# Round by Round: A Nanobody Against an Acinetobacter Single-Stranded DNA-Binding Protein

Target, a single-stranded DNA-binding protein from an unclassified Acinetobacter (possibly one domain of it): MIEALVSGKMLAKPTQKEGKNKKPFVLARVTAQSHNEDSVTVSVIAFNEDAQETLLKLDKGDLVSIAGKASPKLWEDLKGEKHSSLDLVANRVLTVFDATATNSQKAEGANV

Starting nanobody, the first reference: QVKLEESGGGLVQAGGSLRLSCAASGSISGISERGWFRQAPGKEREFVADIILNFGYAYYADSVKGRFTIYRDNYKNTVYLQMNSLKPEDTAVYYCNAKNWFFDEAYWGQGTQVTVSS

The predicted pose of the binder on its target:
């Protein structure tokens, strides 16, 4: 299992959809800068209710930090060229305001 | 551009099975979702099934849950809809769909007719 914290900007307004058993989920796209490369696109899915709620408050260009389970992906286009991206199942989503509230919760109750 | 081509439709008796195929060609870079919609005569197009390719997450309309399965092949260029326990109410033109998250674009096939007789 790969756990990651990714910080970047929202590429678009998040999308809420109805999933299995009528439970909603949220899709988001984030652009993150690698330390010496171009931007990397991160595809985000959120099933956790708090993560969904936080993502849905965001718009294109908003800053965000997302913690979750990461999967690097390789895919091959029609020309045979390989590309990489990062898929992230969100556990926690932080914004400027939520970062303060989340840090308080982390300090008080979830020291593991 | 992305082009989608459906196949596998036809006439089948109630209780039977059919497998639809949707082949994608062209610039498939960035296609993140593949799905199926259907439209019966005089009705609006309705959602049937979708798969979020990045996460392998498939989900379904309540009316087809447990009877239909969406999946992809090893090359990720073709998406299938396995339809079991077909009912006359499943009669419709079935359209495959693909969404590119990078450009907020959606692509549609031309449709394949599925007819379920009593």
């Amino acid at each position: 299992m790969i756990e990651a914290l990714v910080s970047g900007k929202m590429l678009a307004k998040p999308t809420q959809k109805e999933g299995k058993n009528k439970k909603p989920f949220v899709l988001a796209r984030v652009t993150a800068q690698s330390h010496n490369e171009d931007s990397v696109t991160v595809s985000v899915i959120a099933f956790n209710e708090d993560a969904q709620e936080t993502l849905l408050k965001l718009d294109k260009g908003d800053l965000v930090s997302i913690a979750g389970k990461a999967s690097p992906k390789l895919w091959e286009d029609l020309k045979g060229e390989k590309h990489s991206s990062l898929d992230l199942v969100a556990n926690r989503v932080l914004t400027v305001f939520d970062a303060t509230a989340t840090n308080s919760q982390k300090a008080e109750g979830a020291n593991v | 551009q992305v082009k989608l081509e459906e196949s596998g439709g036809g006439l089948v008796q109630a209780g039977g099975s059919l497998r639809l195929s949707c082949a994608a060609s062209g610039s498939i870079s960035g296609i993140s979702e593949r799905g199926w919609f259907r439209q019966a005569p005089g009705k609006e197009r309705e959602f049937v099934a979708d798969i979020i390719l990045n996460f392998g997450y498939a989900y379904y309309a309540d009316s087809v849950k447990g009877r239909f399965t969406i999946y992809r092949d090893n090359y990720k260029n073709t998406v299938y809809l396995q339809m079991n326990s077909l009912k006359p109410e499943d009669t419709a033109v079935y359209y495959c769909n693909a969404k590119n998250w990078f450009f907020d674009e959606a692509y549609w096939g031309q449709g394949t007719q599925v007819t379920v007789s009593s």

Every structure and every change in binding described here is a computational model's prediction, not something observed in an experiment.

## Round 1: tyrosine 57 to asparagine

Tyrosine 57 lies in CDR2 (residues are counted sequentially along each chain). The change to asparagine underperforms the reference in silico, so it is dropped. In the reference, the side chain of Tyr57 hydrogen-bonds to the backbone of the target's Lys20 and packs against Lys20, Phe25 and Phe47. The model finds no reliable placement for Asn57. A likely reason is that asparagine is small and polar, with no aromatic ring to offer the two target phenylalanines.

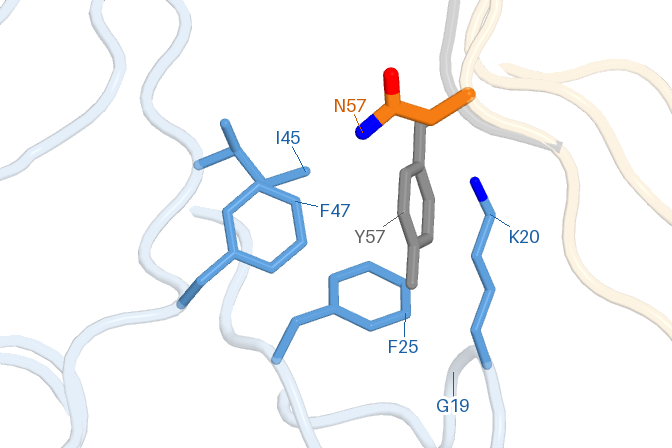
Tyrosine 57 to asparagine, with the old side chain in gray, the new one in orange and target residues Lys20, Phe25 and Phe47 among those in blue. These views use one predicted model apiece and draw its polar contacts as dashes; a bond that most other predictions lack is treated as absent in the text.

## Round 2: serine 29 to threonine, with tyrosine 57 to tryptophan

This pair joins a CDR1 change to another test of position 57. In silico it underperforms by a wide margin, and the reference stands. Ser29 only grazes the target's Trp75, while Tyr57 makes the contacts described in round 1. Neither Thr29 nor Trp57 is placed with confidence. Tryptophan is aromatic but bulkier than tyrosine and has no hydroxyl, which may make it a poor substitute; the pairing leaves each change's share unknown.

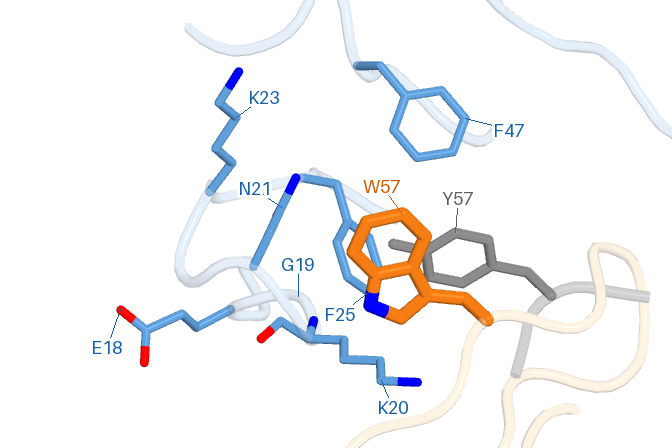
Tyrosine 57 to tryptophan, shown with target residues Lys20, Phe25 and Phe47 and their neighbors.

## Round 3: tyrosine 57 to leucine, with tyrosine 59 to leucine

Here two CDR2 tyrosines become leucines together. The double change underperforms in silico and is not carried forward. Leu57 still packs on the target's Phe25 and Phe47 and adds Ile45, but the hydrogen bond to Lys20's backbone is gone. At position 59, tyrosine packs on the target's Lys17, Gly19 and Phe25; leucine keeps only Lys17 and Phe25. Greasy contact survives at both positions, so the lost polar contact may be what costs the design, though the pair cannot be separated.

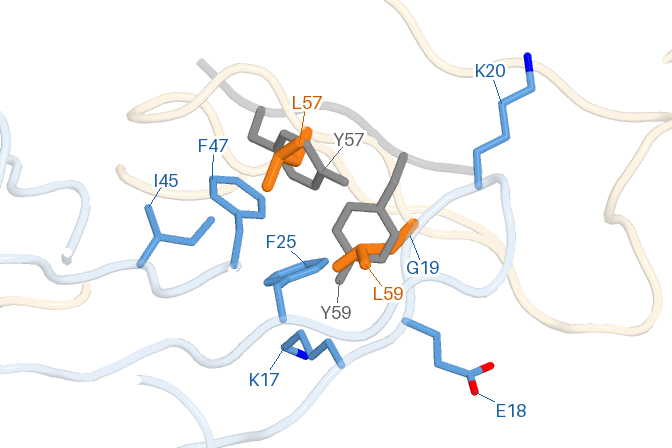
Tyrosines 57 and 59 to leucine, beside target residues Lys17, Gly19, Phe25, Ile45 and Phe47.

## Round 4: tyrosine 59 to glutamate, with tryptophan 101 to glutamate

This round puts an acid in CDR2 and another in CDR3. Far behind the reference, the variant underperforms in silico, and both changes are discarded. Tyr59 had packed on the target's Lys17, Gly19 and Phe25. Trp101 had packed on Leu27, Arg29 and Ser43, with its backbone hydrogen-bonded to Arg29. Neither glutamate gets a dependable placement. Despite the basic residues nearby, a charged side chain is probably a poor match for Phe25 or Leu27; which change does more harm is unclear.

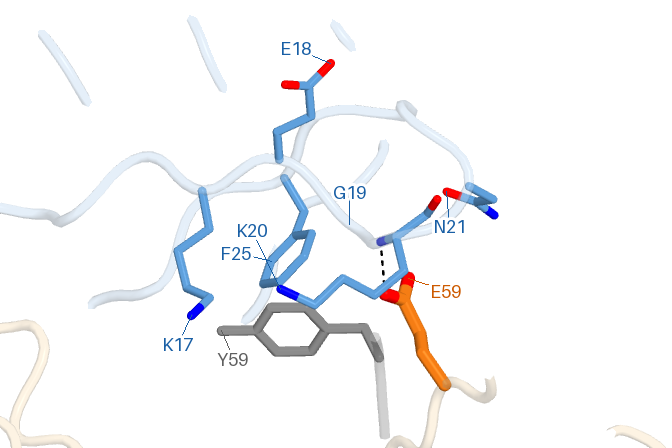
Tyrosine 59 to glutamate, near target residues Lys17, Gly19 and Phe25.

## Round 5: serine 29 to phenylalanine, with glutamate 33 to valine

Both changes fall in CDR1. Together they underperform the reference in silico, which therefore stays as it is. Ser29 makes only slight contact with the target's Trp75, whereas Glu33 forms a salt bridge with the target's Lys17. The model is unsure where either new side chain goes. Valine has no charge to answer Lys17, a plausible cost, but the phenylalanine may contribute too.

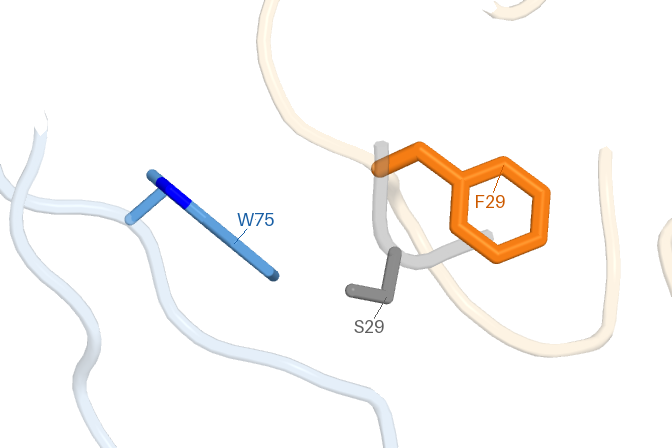
Serine 29 to phenylalanine, facing the target's Trp75.

## Round 6: glycine 26 to valine, with serine 29 to tyrosine

Two more CDR1 positions change at once. This variant outperforms the reference in silico, and both changes are carried forward. Gly26 had no steady contact with the target; Val26 packs on Leu78. Tyr29 packs on Trp75, which serine had scarcely reached. Elsewhere, Ile52 in CDR2 picks up the target's Phe25. The larger side chains probably help by covering surface that glycine and serine left open, but nothing here shows which one matters more.

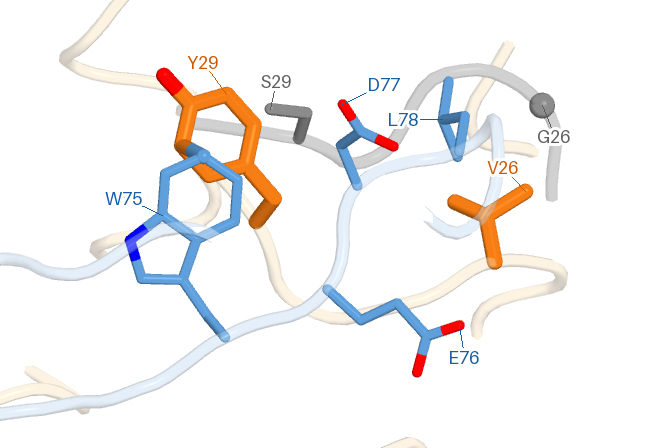
Glycine 26 to valine and serine 29 to tyrosine, with target residues Trp75 and Leu78 in view.

## Round 7: asparagine 54 to glutamine

This single CDR2 change lengthens a side chain while keeping its amide group. It underperforms in silico, so asparagine remains. Asn54 both hydrogen-bonds to and packs on the target's Asp87; Gln54 keeps the packing but loses the hydrogen bond. Trp101 also gives up its packing on the target's Arg29. The longer side chain seems less suited to holding the polar contact with Asp87, even though its chemistry is almost the same.

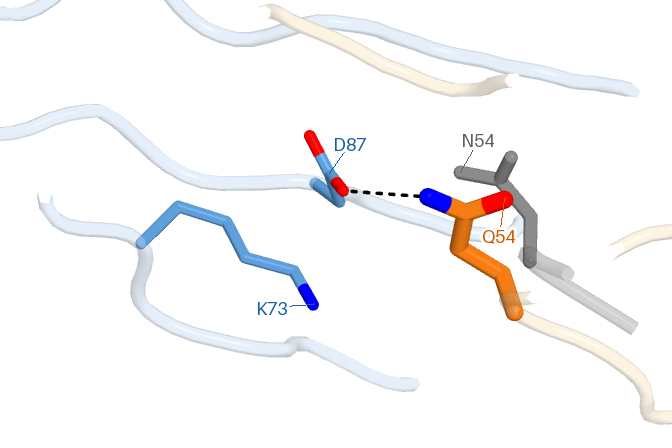
Asparagine 54 to glutamine, beside the target's Asp87 and Lys73.

## Round 8: tryptophan 101 to leucine

A large aromatic residue in CDR3 gives way to a smaller aliphatic one. The variant outperforms in silico, and Leu101 joins the reference. Trp101 packed on the target's Leu27 and Arg29; Leu101 packs on Arg29, Thr41 and Ser43, and the backbone hydrogen bond to Arg29 persists. Around it, Tyr29 reaches His83, Asn54 hydrogen-bonds to Ser43 and Tyr59 packs on Lys17. There are losses as well, including the salt bridge between Glu33 and Lys17. A compact greasy side chain may simply fit this spot better than a bulky one.

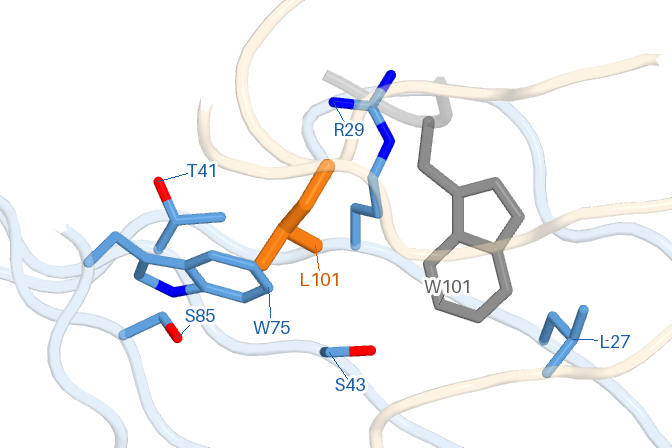
Tryptophan 101 to leucine, among target residues Leu27, Arg29, Thr41 and Ser43.

## Round 9: tyrosine 29 to aspartate, with phenylalanine 102 to aspartate

Aromatic residues in CDR1 and CDR3 both become acids. The pair outperforms the reference in silico, and both aspartates are kept. Tyr29 packed on the target's Trp75, Asp77 and His83. Asp29 instead forms salt bridges with Arg29 and Lys73 of the target, hydrogen-bonds to Thr41 and Trp75, and still packs on Trp75. Phe102 packed on Thr41, Trp75, Ser84 and Ser85; Asp102 packs on and forms a salt bridge with the target's Arg29. The binder shifts, and its Ile31 now packs on Leu27, Arg29 and Ser43. Opposite charges meeting is the likely gain, though the two acids are not tested apart.

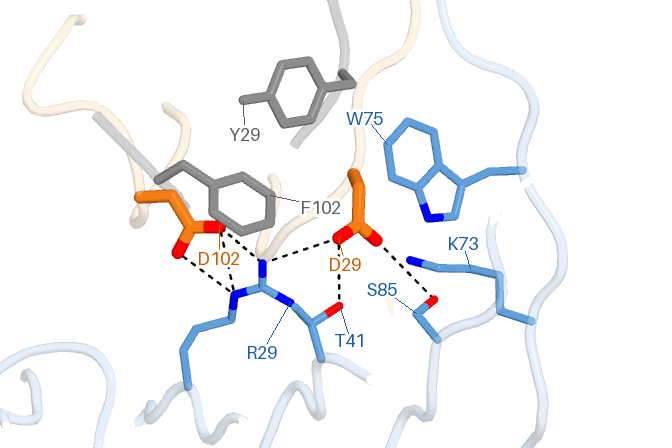
Tyrosine 29 and phenylalanine 102 to aspartate, around target residues Arg29, Thr41, Lys73 and Trp75.

## Round 10: phenylalanine 55 to leucine, with leucine 101 to tyrosine

One change trims an aromatic residue in CDR2; the other puts an aromatic ring back at position 101. In silico the result underperforms badly, and neither is kept. Phe55 packs broadly, on the target's Ser43, Val44, Ile45, Asp87, Leu88 and Val89, while Leu101 now packs on Leu27. Neither replacement is confidently placed. Leucine is smaller than phenylalanine and may cover less of that broad patch, but the tyrosine could be equally to blame.

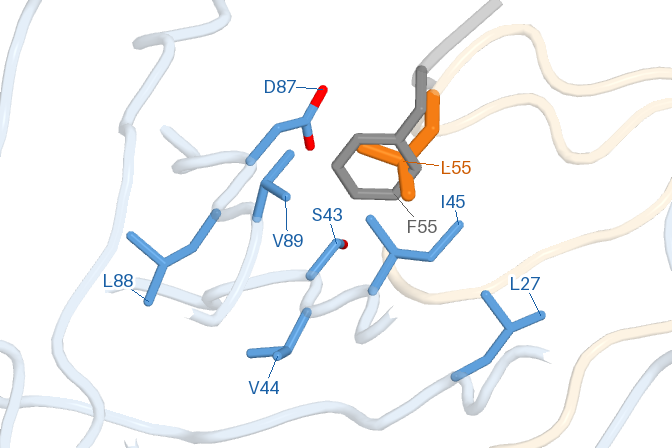
Phenylalanine 55 to leucine, over target residues Ser43, Val44, Ile45, Asp87, Leu88 and Val89.

## Round 11: valine 26 to methionine

This CDR1 change swaps one hydrophobic side chain for a longer one. In silico it performs on a par with the reference, so valine stays. Val26 no longer has a steady contact in the shifted pose, whereas Met26 packs on the target's Leu78. Leu101 also gains Ala28, but Asp29 loses its hydrogen bond to Thr41. The small gains and the loss may roughly cancel.

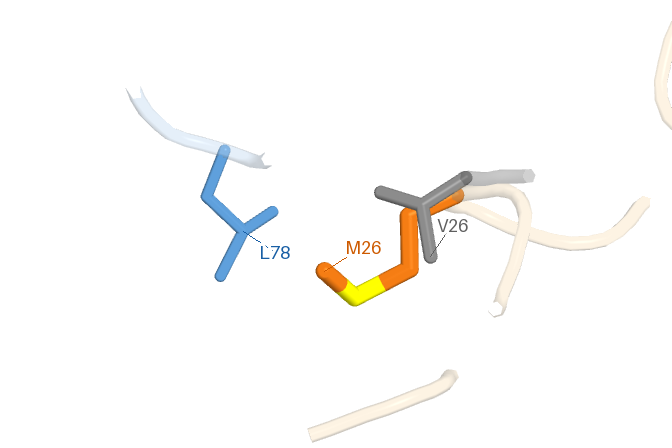
Valine 26 to methionine, next to the target's Leu78.

## Round 12: isoleucine 52 to phenylalanine, with tyrosine 59 to threonine

Both changes sit in CDR2. The variant underperforms the reference by a large margin in silico and is set aside. Ile52 packs on the target's Phe25 and Leu27; Phe52 keeps Phe25, loses Leu27 and gains Ile45 and Phe47. Tyr59 packs on Gly19, Lys20 and Phe25, whereas Thr59 has only a hydrogen bond to Asn21. The pose shifts, and Tyr57 loses its hydrogen bond to Lys20's backbone. Threonine is probably too small to replace tyrosine's packing, but the share due to Phe52 stays open.

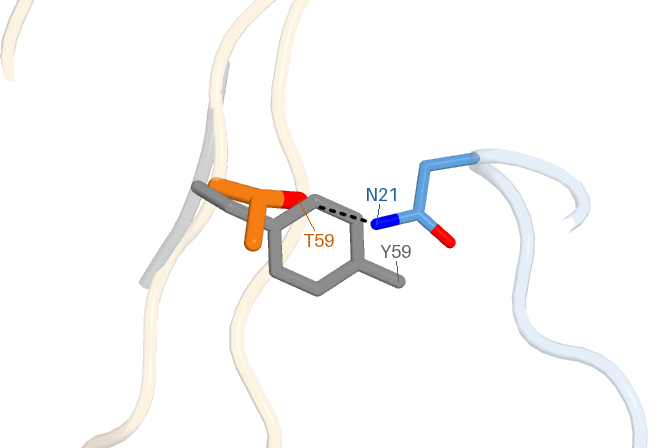
Tyrosine 59 to threonine, near the target's Asn21.

## Round 13: valine 26 to glycine, with aspartate 29 to phenylalanine

Two CDR1 positions are revisited together. They underperform in silico, leaving Val26 and Asp29 in place. Neither valine nor glycine at position 26 has a steady contact with the target. At position 29 the difference is clear: aspartate's salt bridges with the target's Arg29 and Lys73 and its hydrogen bonds disappear, while phenylalanine packs on Leu74 and Trp75. Ile31 also loses Leu27, Arg29 and Ser43. An uncharged ring cannot answer two basic residues, which probably accounts for much of the drop.

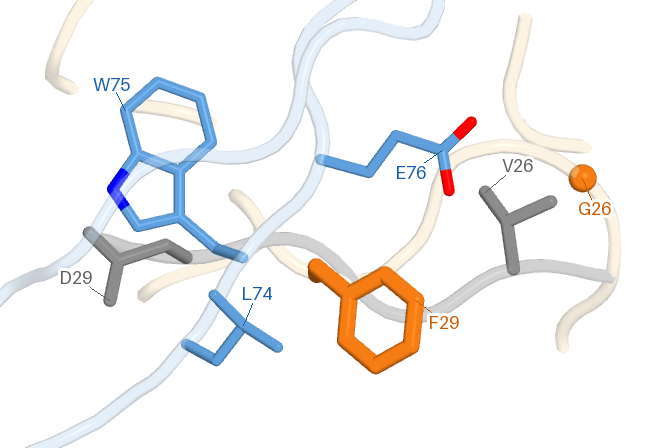
Valine 26 to glycine and aspartate 29 to phenylalanine, with target residues Leu74 and Trp75.

## Round 14: aspartate 29 to methionine, with glycine 30 to glutamate

This pair effectively moves the acid one place along CDR1. It underperforms in silico, and the reference is unchanged. Met29 has no steady contact, so aspartate's bonds are lost. Glu30, where glycine made only slight contact, forms a salt bridge with the target's Arg29 and both hydrogen-bonds to and packs on Trp75. No salt bridge with Lys73 replaces the old one, so the new acid seems to be only a partial stand-in.

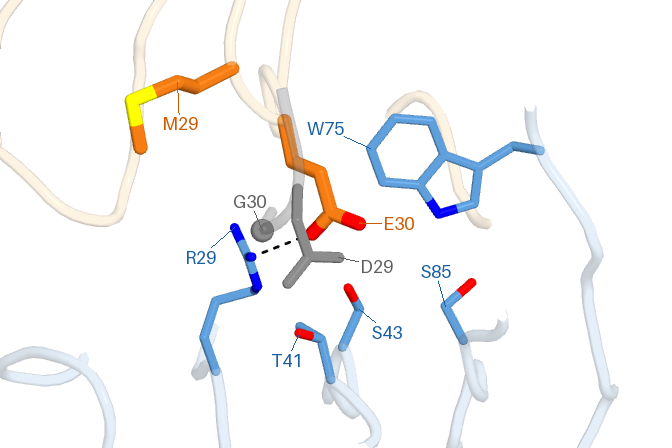
Aspartate 29 to methionine and glycine 30 to glutamate, by target residues Arg29 and Trp75.

## Round 15: tyrosine 57 to serine, with tyrosine 59 to leucine

The CDR2 tyrosines change together again. In silico, this variant underperforms by a long way and goes no further. Tyr57 now packs on the target's Gly19, Lys20, Phe25, Ile45 and Phe47, and still hydrogen-bonds to Lys20's backbone; Tyr59 packs on Gly19, Lys20 and Phe25. Neither new side chain has a trustworthy placement. Serine keeps a hydroxyl but no ring, so lost packing is a likely cause, with leucine's part unresolved.

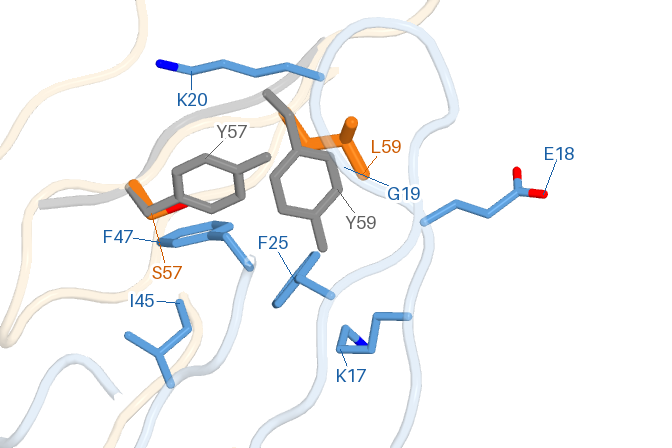
Tyrosine 57 to serine and tyrosine 59 to leucine, against target residues Gly19, Lys20, Phe25, Ile45 and Phe47.

## Round 16: tyrosine 57 to phenylalanine

This change removes a single hydroxyl group and keeps the ring. The variant underperforms in silico, and by a wide margin, so tyrosine stays. Phe57 packs only on the target's Phe47 and has no hydrogen bond to Lys20's backbone. The damage spreads: Tyr59 loses Gly19 and Phe25, and the framework's Asp62 loses a salt bridge with Lys22. Because nothing else was changed, the hydroxyl itself appears important to the predicted binding.

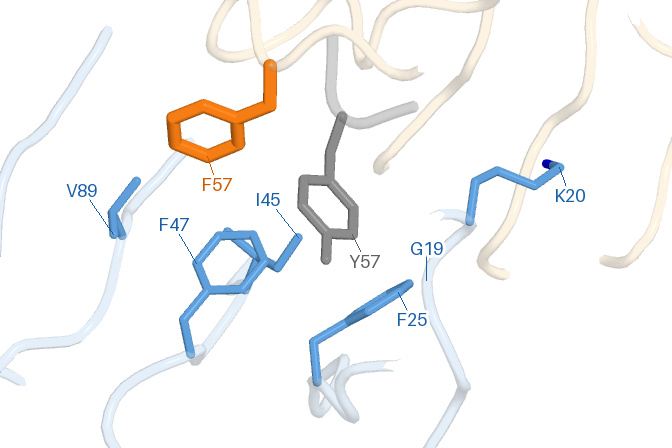
Tyrosine 57 to phenylalanine, with target residues Lys20, Phe25, Ile45 and Phe47.

## Round 17: isoleucine 31 to glutamine, with tyrosine 57 to glutamine

Glutamine enters both CDR1 and CDR2. Well short of the reference, the pair underperforms in silico and is rejected. Ile31 had packed on the target's Leu27, Arg29 and Ser43; Gln31 has just a hydrogen bond to Ser43. Gln57 still packs on Phe25, Ile45 and Phe47 but no longer bonds to Lys20's backbone. The pose shifts, and Asp29 loses its contacts with Arg29 and Thr41 and its hydrogen bond to Trp75. New contacts, including a salt bridge from Lys65 to Glu18, do not make up the difference. Polar glutamine probably suits these greasy surroundings poorly.

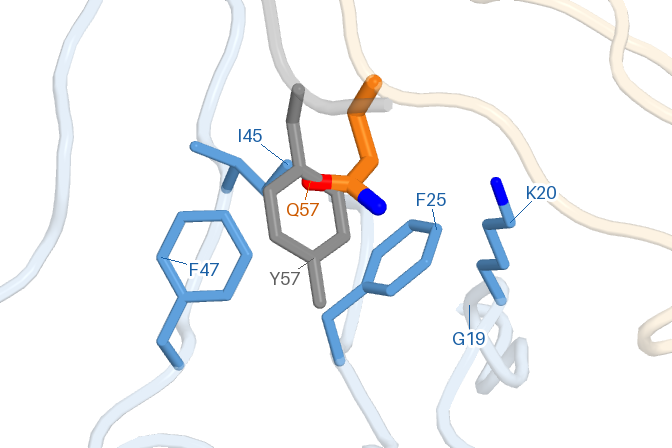
Tyrosine 57 to glutamine, near target residues Lys20, Phe25, Ile45 and Phe47.

## Round 18: glutamate 33 to glutamine

This CDR1 change removes a negative charge while barely altering size. It underperforms in silico, and glutamate is retained. Glu33 packs on and forms a salt bridge with the target's Lys17, a contact present again in the current reference. Gln33 merely brushes Lys20. The pose shifts too, costing Asp29's hydrogen bond to Trp75 and Ile52's packing on Leu27. The missing charge is the simplest explanation.

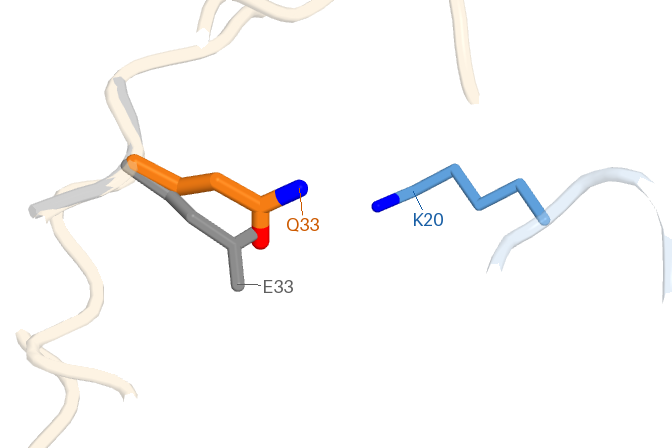
Glutamate 33 to glutamine, beside the target's Lys20.

## The final design and what this target wants

The overall best is the variant from round 9, carrying Val26, Asp29, Leu101 and Asp102. It far outperforms the starting nanobody in silico, with moderate confidence in its modelled interface.

Final nanobody: QVKLEESGGGLVQAGGSLRLSCAASVSIDGISERGWFRQAPGKEREFVADIILNFGYAYYADSVKGRFTIYRDNYKNTVYLQMNSLKPEDTAVYYCNAKNLDFDEAYWGQGTQVTVSS

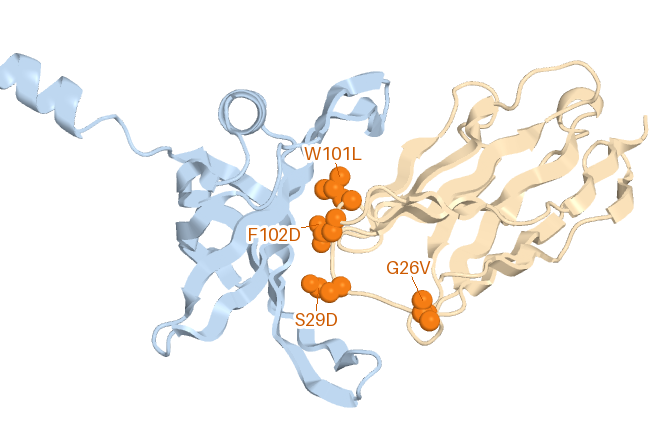
The whole final complex, with the target in pale blue, the nanobody in pale orange and the side chains that differ from the start as orange spheres.

The predictions favor tyrosine at position 57 above all. Asparagine, tryptophan, leucine, serine, phenylalanine and glutamine all do worse there, alone or in pairs. The ring meets the target's Phe25, Ile45 and Phe47, while the hydroxyl bonds to Lys20's backbone; phenylalanine alone shows that the ring is not enough. Tyrosine also looks best at 59, though every alternative was tested alongside another change.

The target's basic residues favor acids opposite them: Glu33 for Lys17, and Asp29 and Asp102 for Arg29, with Asp29 also reaching Lys73. The single change to glutamine supports Glu33 most directly, although round 8 did better even with that salt bridge absent. The two aspartates arrived together, so their separate worth is unknown.

Asn54 is favored for its hydrogen bond to Asp87; a longer amide loses it. At 101, compact leucine is predicted to beat tryptophan, while glutamate and tyrosine fared poorly in pairs. Phe55, Ile52 and Ile31 supply hydrophobic packing worth preserving, but their replacements were never tested alone. Position 26 looks more forgiving, with valine and methionine about equal.

What to avoid, on these predictions, is giving up Tyr57's hydroxyl or ring, removing the acid facing Lys17, or placing polar or charged side chains against the patch around Phe25 and Leu27.